Client: Which surface of the target does my minibinder cover? The target is a Dam-replacing protein HTH domain-containing protein from Moraxellaceae, possibly just one domain of it.

Target sequence: MAEQTDQQAEYLEMRGLDDQHYQGLILEYLRKFKQAKRADFEKLLIDKLPQILDEDQRRHRVRNLLQKMRRDGLVEAKGLTWYLKKS

Starting binder: SEEDRRYFRSQFSLLRGLVREGSMTPAMLRYFGRLGNYKVPEEVLTPEERAEFEEVMRRARAIVRARQ

A model of the two together, with the target as the first chain:
């Protein structure tokens, strides 16, 4: 019981670190290249996301990351192009 | 852990770049504030790196304050 609870807490922390890690890669890309399409982020993250995910699951993960970052005010989209939110 | 150290150093590089460009926003402060509050940064950063991180955060906050 205690071991199971510790493993669950560690897993949730690792997932939180993973999400912020991926968001950091996206922000770094946008700072360097200024703009991107969703496909660019999919290529950026292809070797970083868990390899057990299939292509459709990877696309969903990237979409979810971008939507969360937009809700948080870190990025913005104009049409299909993503940018850092400067203001 | 070494992975944690690499992660924080990558994020610190991003923070330094944004501050250098003057591109800080309140949302970015919240993002990096969560990073600084993430557990055990002392175990991941040297005292020198920690002092630099805090100085850069002070500069980041000043940039956002100046825009308000």
């Amino acid at each position: 019981m205690a071991e199971q609870t510790d493993q669950q807490a560690e897993y949730l922390e690792m997932r939180g670190l993973d999400d912020q890690h991926y968001q950091g890669l996206i922000l770094e890309y946008l700072r360097k290249f200024k703009q991107a399409k969703r496909a660019d982020f999919e290529k950026l993250l292809i070797d970083k996301l868990p390899q057990i995910l299939d292509e459709d699951q990877r696309r969903h993960r990237v979409r979810n990351l971008l939507q969360k970052m937009r809700r948080d005010g870190l990025v913005e989209a104009k049409g299909l192009t993503w940018y850092l939110k400067k203001s | 852990s070494e992975e944690d150290r690499r992660y924080f150093r990558s994020q610190f590089s991003l923070l330094r770049g944004l501050v250098r460009e003057g591109s800080m926003t309140p949302a970015m402060l919240r993002y990096f504030g969560r990073l600084g509050n993430y557990k055990v940064p002392e175990e991941v950063l040297t005292p020198e790196e920690r002092a630099e991180f805090e100085e850069v955060m002070r500069r980041a906050r000043a940039i956002v304050r100046a825009r308000q």

Consultant: It covers a mostly helical face running from target E13 to R31, plus loop residues G73, L74 and K86. Target leucines L17, L27 and L74 offer nonpolar surface among the charged side chains. Every structure and binding outcome here is a computed prediction, not a measurement.

Client: How do S23→E and Y31→L in the binder alter the interaction?

Consultant: The predicted interaction is greatly diminished. Binder S23 only grazes target K86, but Y31, on the binder's second helix, lies against target Q20, L27 and L74 and hydrogen-bonds to the backbone of Q20 and G24. The variant has no reliable placement. Leucine may be too small to replace the ring, though either mutation could be responsible. The starting design remains the parent, meaning the best so far.

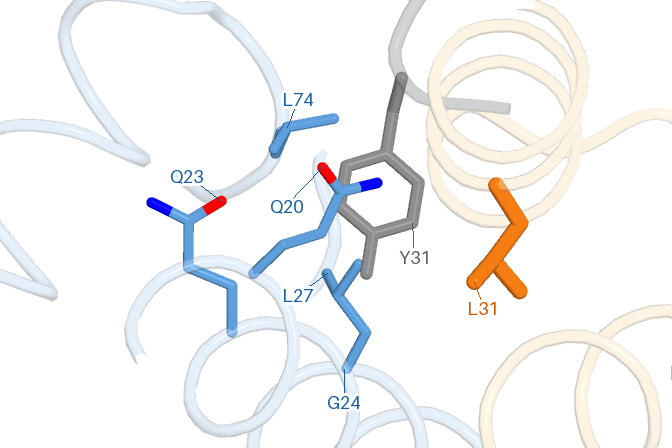
Binder Y31→L, overlaid on the parent's pose by target Q20, G24, L27 and L74, with the old side chain gray, the new one orange and target residues blue. The close-ups each come from a single predicted structure, whose polar contacts are dashed; the text counts only contacts that most of the models share.

Client: What's the likely effect of S23→N with Y38→K?

Consultant: A large predicted loss in binding. Binder Y38 reaches from a loop to cover target L17, and the variant cannot be placed with confidence. Losing that aromatic cover may matter, but position 23 changes again, so the cause is unresolved.

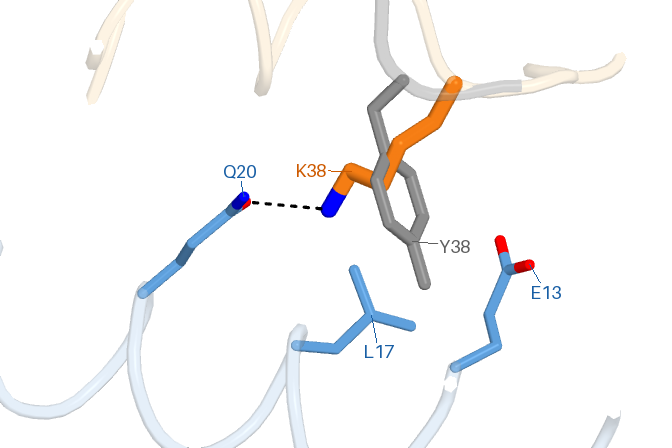
Binder Y38→K beside target E13, L17 and Q20.

Client: Would you estimate that E21→D with Y31→F improves, impairs or maintains binding?

Consultant: It greatly improves predicted binding, and this variant becomes the parent. Binder D21, on the first helix, keeps the salt bridge to target R31 with a shorter side chain. Binder F31 gives up the hydroxyl's hydrogen bonds but nestles against target Q20, Q23, G24, L27 and L74, its backbone bonding to Q20. Binder M28 loses its packing against target L27 and L74. A plain ring seems to suit this patch, but neither mutation can take the credit alone.

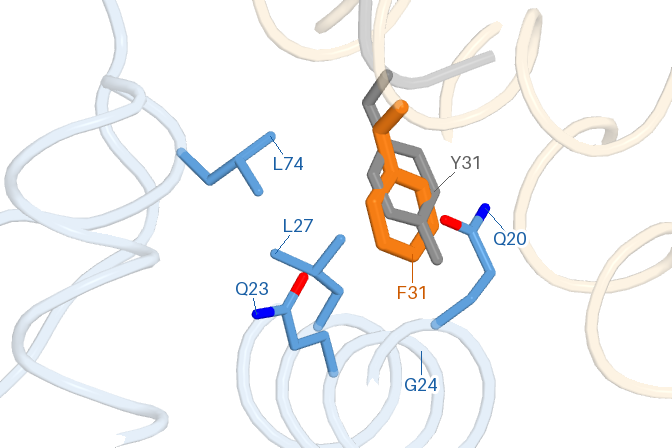
Binder Y31→F among target Q20, Q23, G24, L27 and L74.

Client: What do L14→Q and A27→F do to the interaction?

Consultant: They sharply weaken the modelled interaction, leaving no dependable pose. In the parent, binder L14 rests on target G24, L27 and E28, while binder A27 fits against target G73 and L74. Glutamine may be too polar for the first spot, or phenylalanine too bulky for the second.

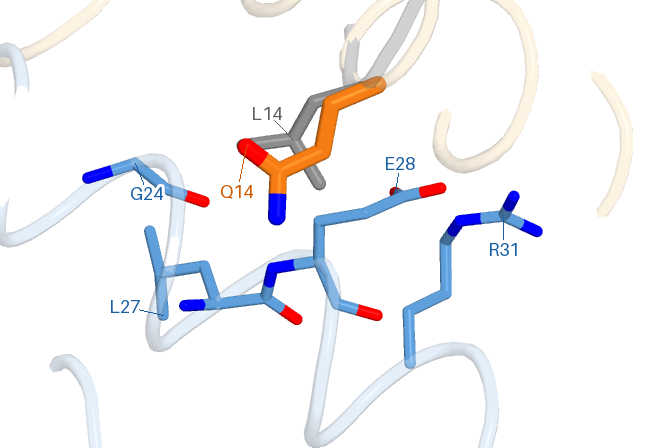
Binder L14→Q, overlaid on the parent's pose, with target G24, L27, E28 and R31.

Client: What should I expect from Y7→R with F31→N?

Consultant: A predicted loss in binding. On the binder's first helix, Y7 touches target Q20 and H21; R7 keeps H21 and adds a salt bridge to target D18. Binder N31, however, retains only target L74 from the ring's broad footprint, and binder R34 loses its hydrogen bond to target Q20. The missing ring is the more plausible cost.

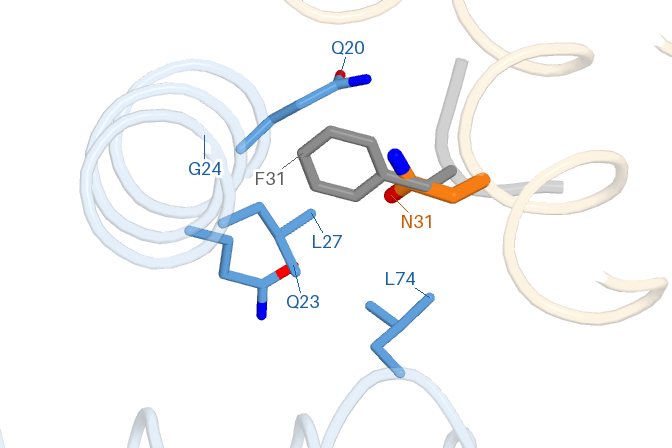
Binder F31→N facing target Q20, Q23, G24, L27 and L74.

Client: Does Y7→R with L18→A improve, impair or maintain binding?

Consultant: It roughly maintains predicted binding, so the parent stays. Binder R7 again pairs with target D18, and binder Q11 gains a hydrogen bond to target Q20. Shrinking binder L18 removes most of its contact with target R31. Gains and losses may cancel, or both may be small.

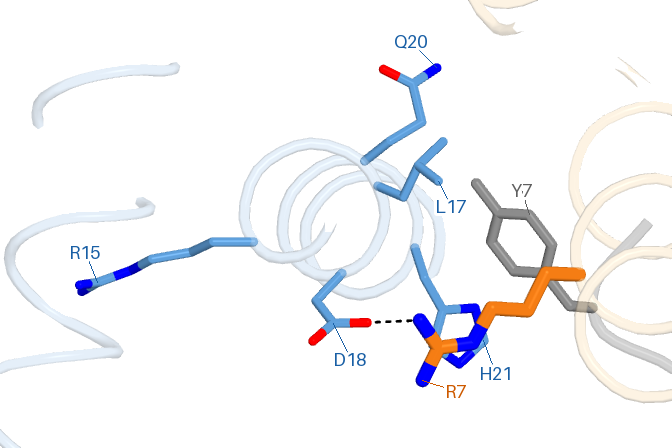
Binder Y7→R near target L17, D18, Q20 and H21.

Client: How does G17→S alter the interaction?

Consultant: It leaves the computed interaction essentially unaltered and is not carried forward. Binder G17 hardly reaches target R31, whereas serine hydrogen-bonds to it. Meanwhile binder L18 stops packing against that arginine, which may offset the new bond.

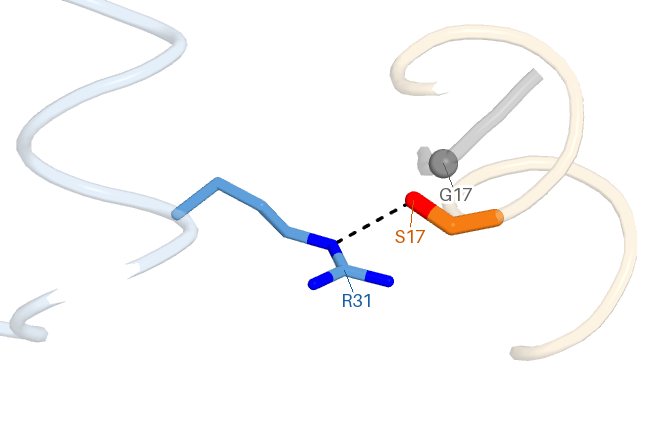
Binder G17→S next to target R31.

Client: What's the likely effect of R30→M with F31→Y?

Consultant: A large loss in predicted binding. Binder R30 brushes target D72, while M30 finds no lasting partner. Binder Y31 regains hydrogen bonds to the backbone of target Q20 and G24, but the binder shifts and its R34 loses the bond to Q20. The shift may be the cost, though this pair cannot show which mutation causes it.

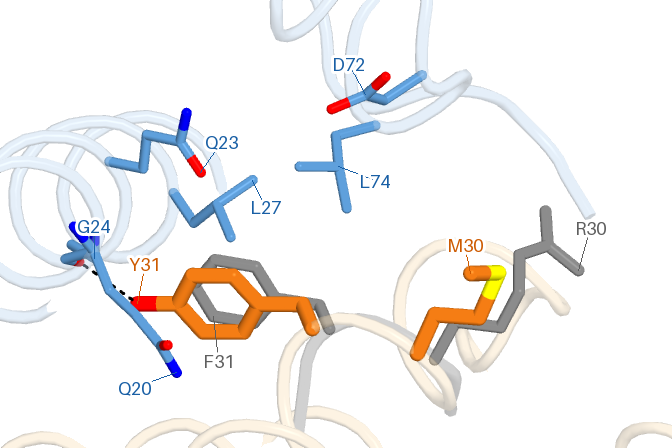
Binder F31→Y and R30→M with target Q20, G24, L27, D72 and L74.

Client: Is Y7→K likely to help, hurt or maintain binding?

Consultant: It improves predicted binding and joins the parent. Binder K7 gives up tyrosine's packing on target Q20, keeps H21, lies along L17 and forms a salt bridge with D18. Binder D4 and F8 also reach target L17, and binder Q11 bonds to target Q20. Arginine makes the same bridge without a net gain in its paired variants, so the added L17 packing may be what counts.

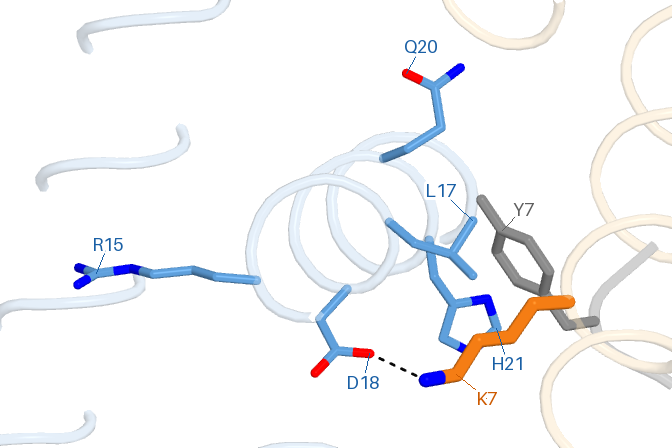
Binder Y7→K beside target L17, D18, Q20 and H21.

Client: How does F31→Y alone change the interaction?

Consultant: The predicted interaction is about the same, and F31 stays. Tyrosine covers much the same patch and adds hydrogen bonds to the backbone of target Q20 and G24, perhaps just repaying the cost of burying a hydroxyl. This parent tolerates either ring, so the earlier large swings may owe more to the accompanying mutations or the different background.

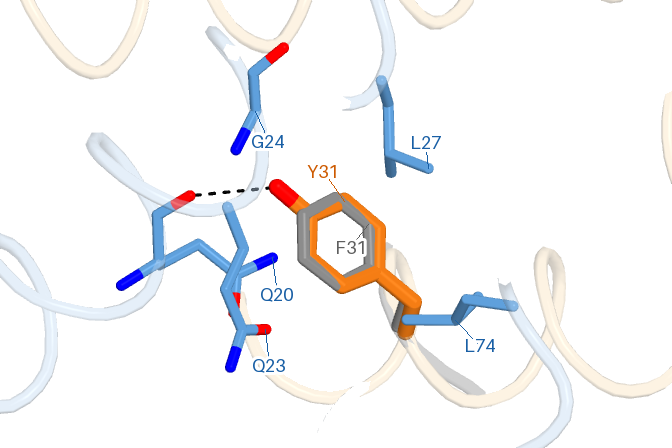
Binder F31→Y among target Q20, Q23, G24, L27 and L74.

Client: What's the likely result of R6→A with R34→Y?

Consultant: A loss in computed binding. Binder position 6 has no persistent contact either way. Binder R34 sits near the like-charged target K68, while Y34 only skims target Q20. Removing that repulsion might seem helpful, but binder D4 and K7 lose their packing on target L17, and binder A27 on target L74, which may outweigh it.

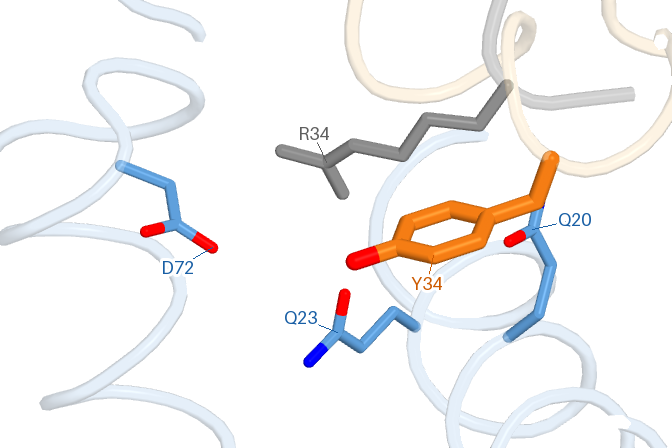
Binder R34→Y near target Q20, Q23 and D72.

Client: Would R6→P with F32→M improve, impair or maintain binding?

Consultant: It severely impairs predicted binding, and no trustworthy pose emerges. Binder R6 has no stable partner and F32 scarcely meets target Q20, so the contacts don't explain this. Proline may disrupt the first helix, or F32 may support the binder's own fold.

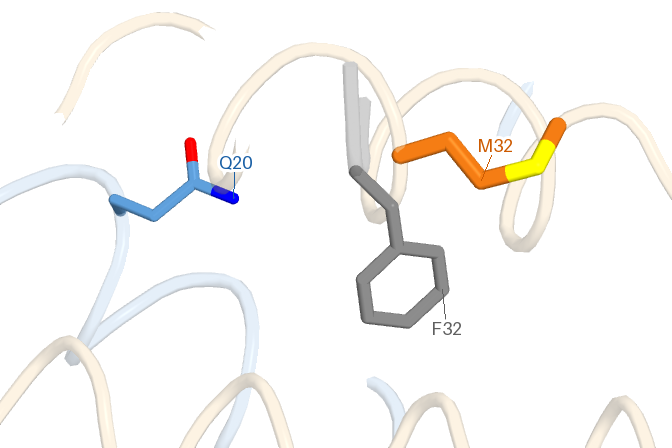
Binder F32→M, overlaid on the parent's pose, near target Q20.

Client: How does T25→V affect the interaction?

Consultant: The modelled interaction is greatly diminished. Binder T25, in the loop between the first two helices, leans on target K86; valine only grazes K85 and K86. The bridge from binder D21 to target R31 disappears, as does binder K7's packing on target L17. Valine is about threonine's size, so I infer that the hydroxyl helps hold the loop in shape.

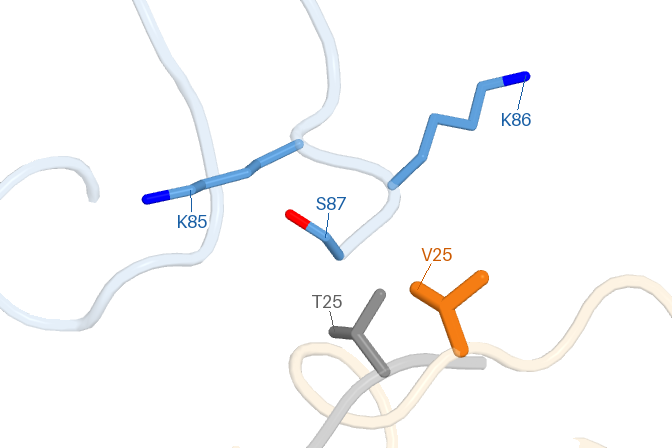
Binder T25→V beside target K85, K86 and S87.

Client: What's the likely effect of R6→M with R30→N?

Consultant: No real change in predicted binding, so neither is kept. Binder M6 gains packing against target H21, and N30 loses arginine's faint contact with target D72. Both contacts appear peripheral.

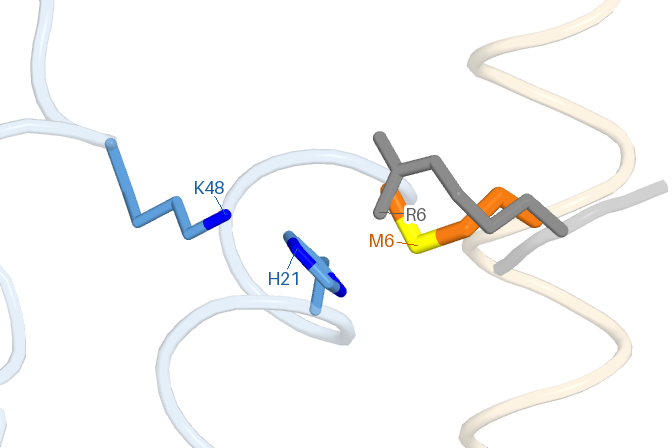
Binder R6→M with target H21 and K48.

Client: Do L18→W and M28→Y improve, impair or maintain binding?

Consultant: They impair predicted binding. Binder W18 keeps target R31 and adds L27 and L84. Binder M28 has only glancing contacts, whereas Y28 presses on target L27 and L74 and bonds to the backbone of L74 and K85. Yet binder F8, L14 and A27 lose target L17, L27 and L74, respectively. The larger rings may crowd out neighbors that already fit.

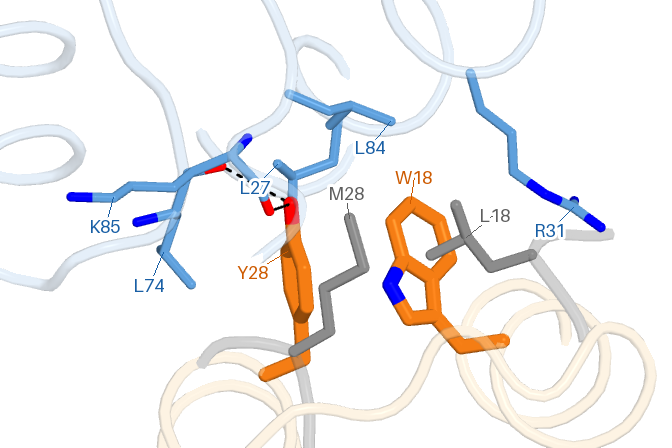
Binder M28→Y and L18→W with target L27, R31, L74, L84 and K85.

Client: How do D4→I and P41→I alter the interaction?

Consultant: The predicted interaction is enhanced, and both are carried forward. Binder I4 keeps aspartate's contact with target L17 and adds M14. On the binder's third helix, I41 reaches target L17, where proline has no regular contact. The backbones of binder K39 and V40 gain bonds to target E13, although binder F8 and L35 lose packing. Nonpolar cover around target M14 and L17 plausibly helps, but the two contributions cannot be separated.

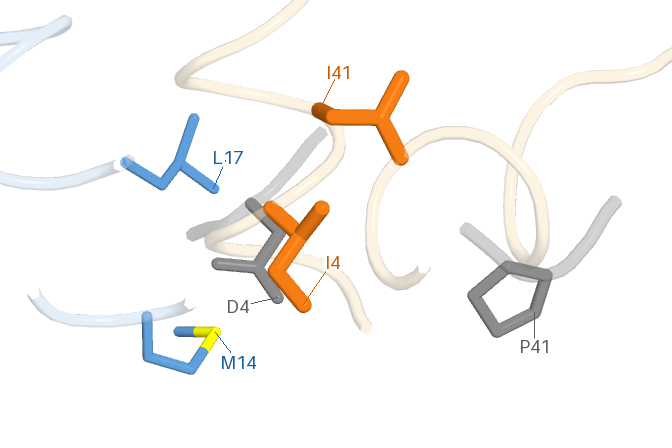
Binder D4→I and P41→I beside target M14 and L17.

Client: Which design is best overall?

Consultant: That variant, combining D4→I, Y7→K, E21→D, Y31→F and P41→I. Its predicted binding is far better than the starting design's, and its interface is modelled confidently.

Final binder: SEEIRRKFRSQFSLLRGLVRDGSMTPAMLRFFGRLGNYKVIEEVLTPEERAEFEEVMRRARAIVRARQ

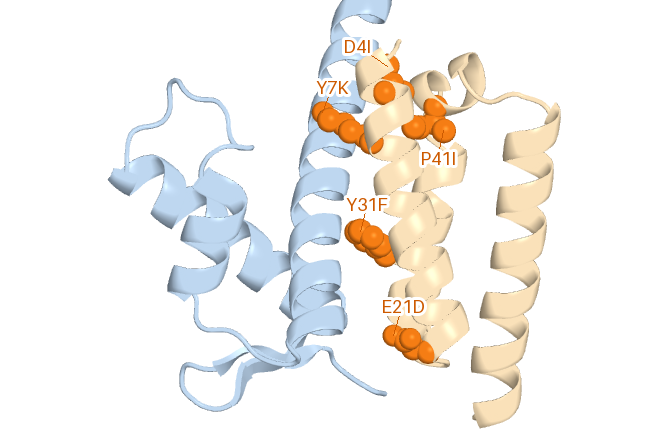
The whole final complex, with the target pale blue, the binder pale orange and side chains that differ from the start as orange spheres.

Client: So what does this target want from a binder?

Consultant: The predictions favor an aromatic ring at binder position 31, against target Q20, G24, L27 and L74, flanked by binder leucine 14 and a small residue at 27. Around target L17, they favor binder isoleucines at 4 and 41, tyrosine at 38, and lysine at 7, which also pairs with target D18. At the other end, binder L18 and an acidic residue at 21 hold target R31, while binder T25 meets target K86. Lysine 7 and threonine 25 have the clearest support, since single mutations isolate them.

The predictions disfavor valine at binder position 25. With less certainty, because the mutations come in pairs, they argue against nonaromatic residues at 31 or 38, a polar residue at 14, extra bulk at 18, 27 or 28, proline within the first helix, and replacing S23 or R34. An added contact is expected to offer little if it displaces packing that already fits.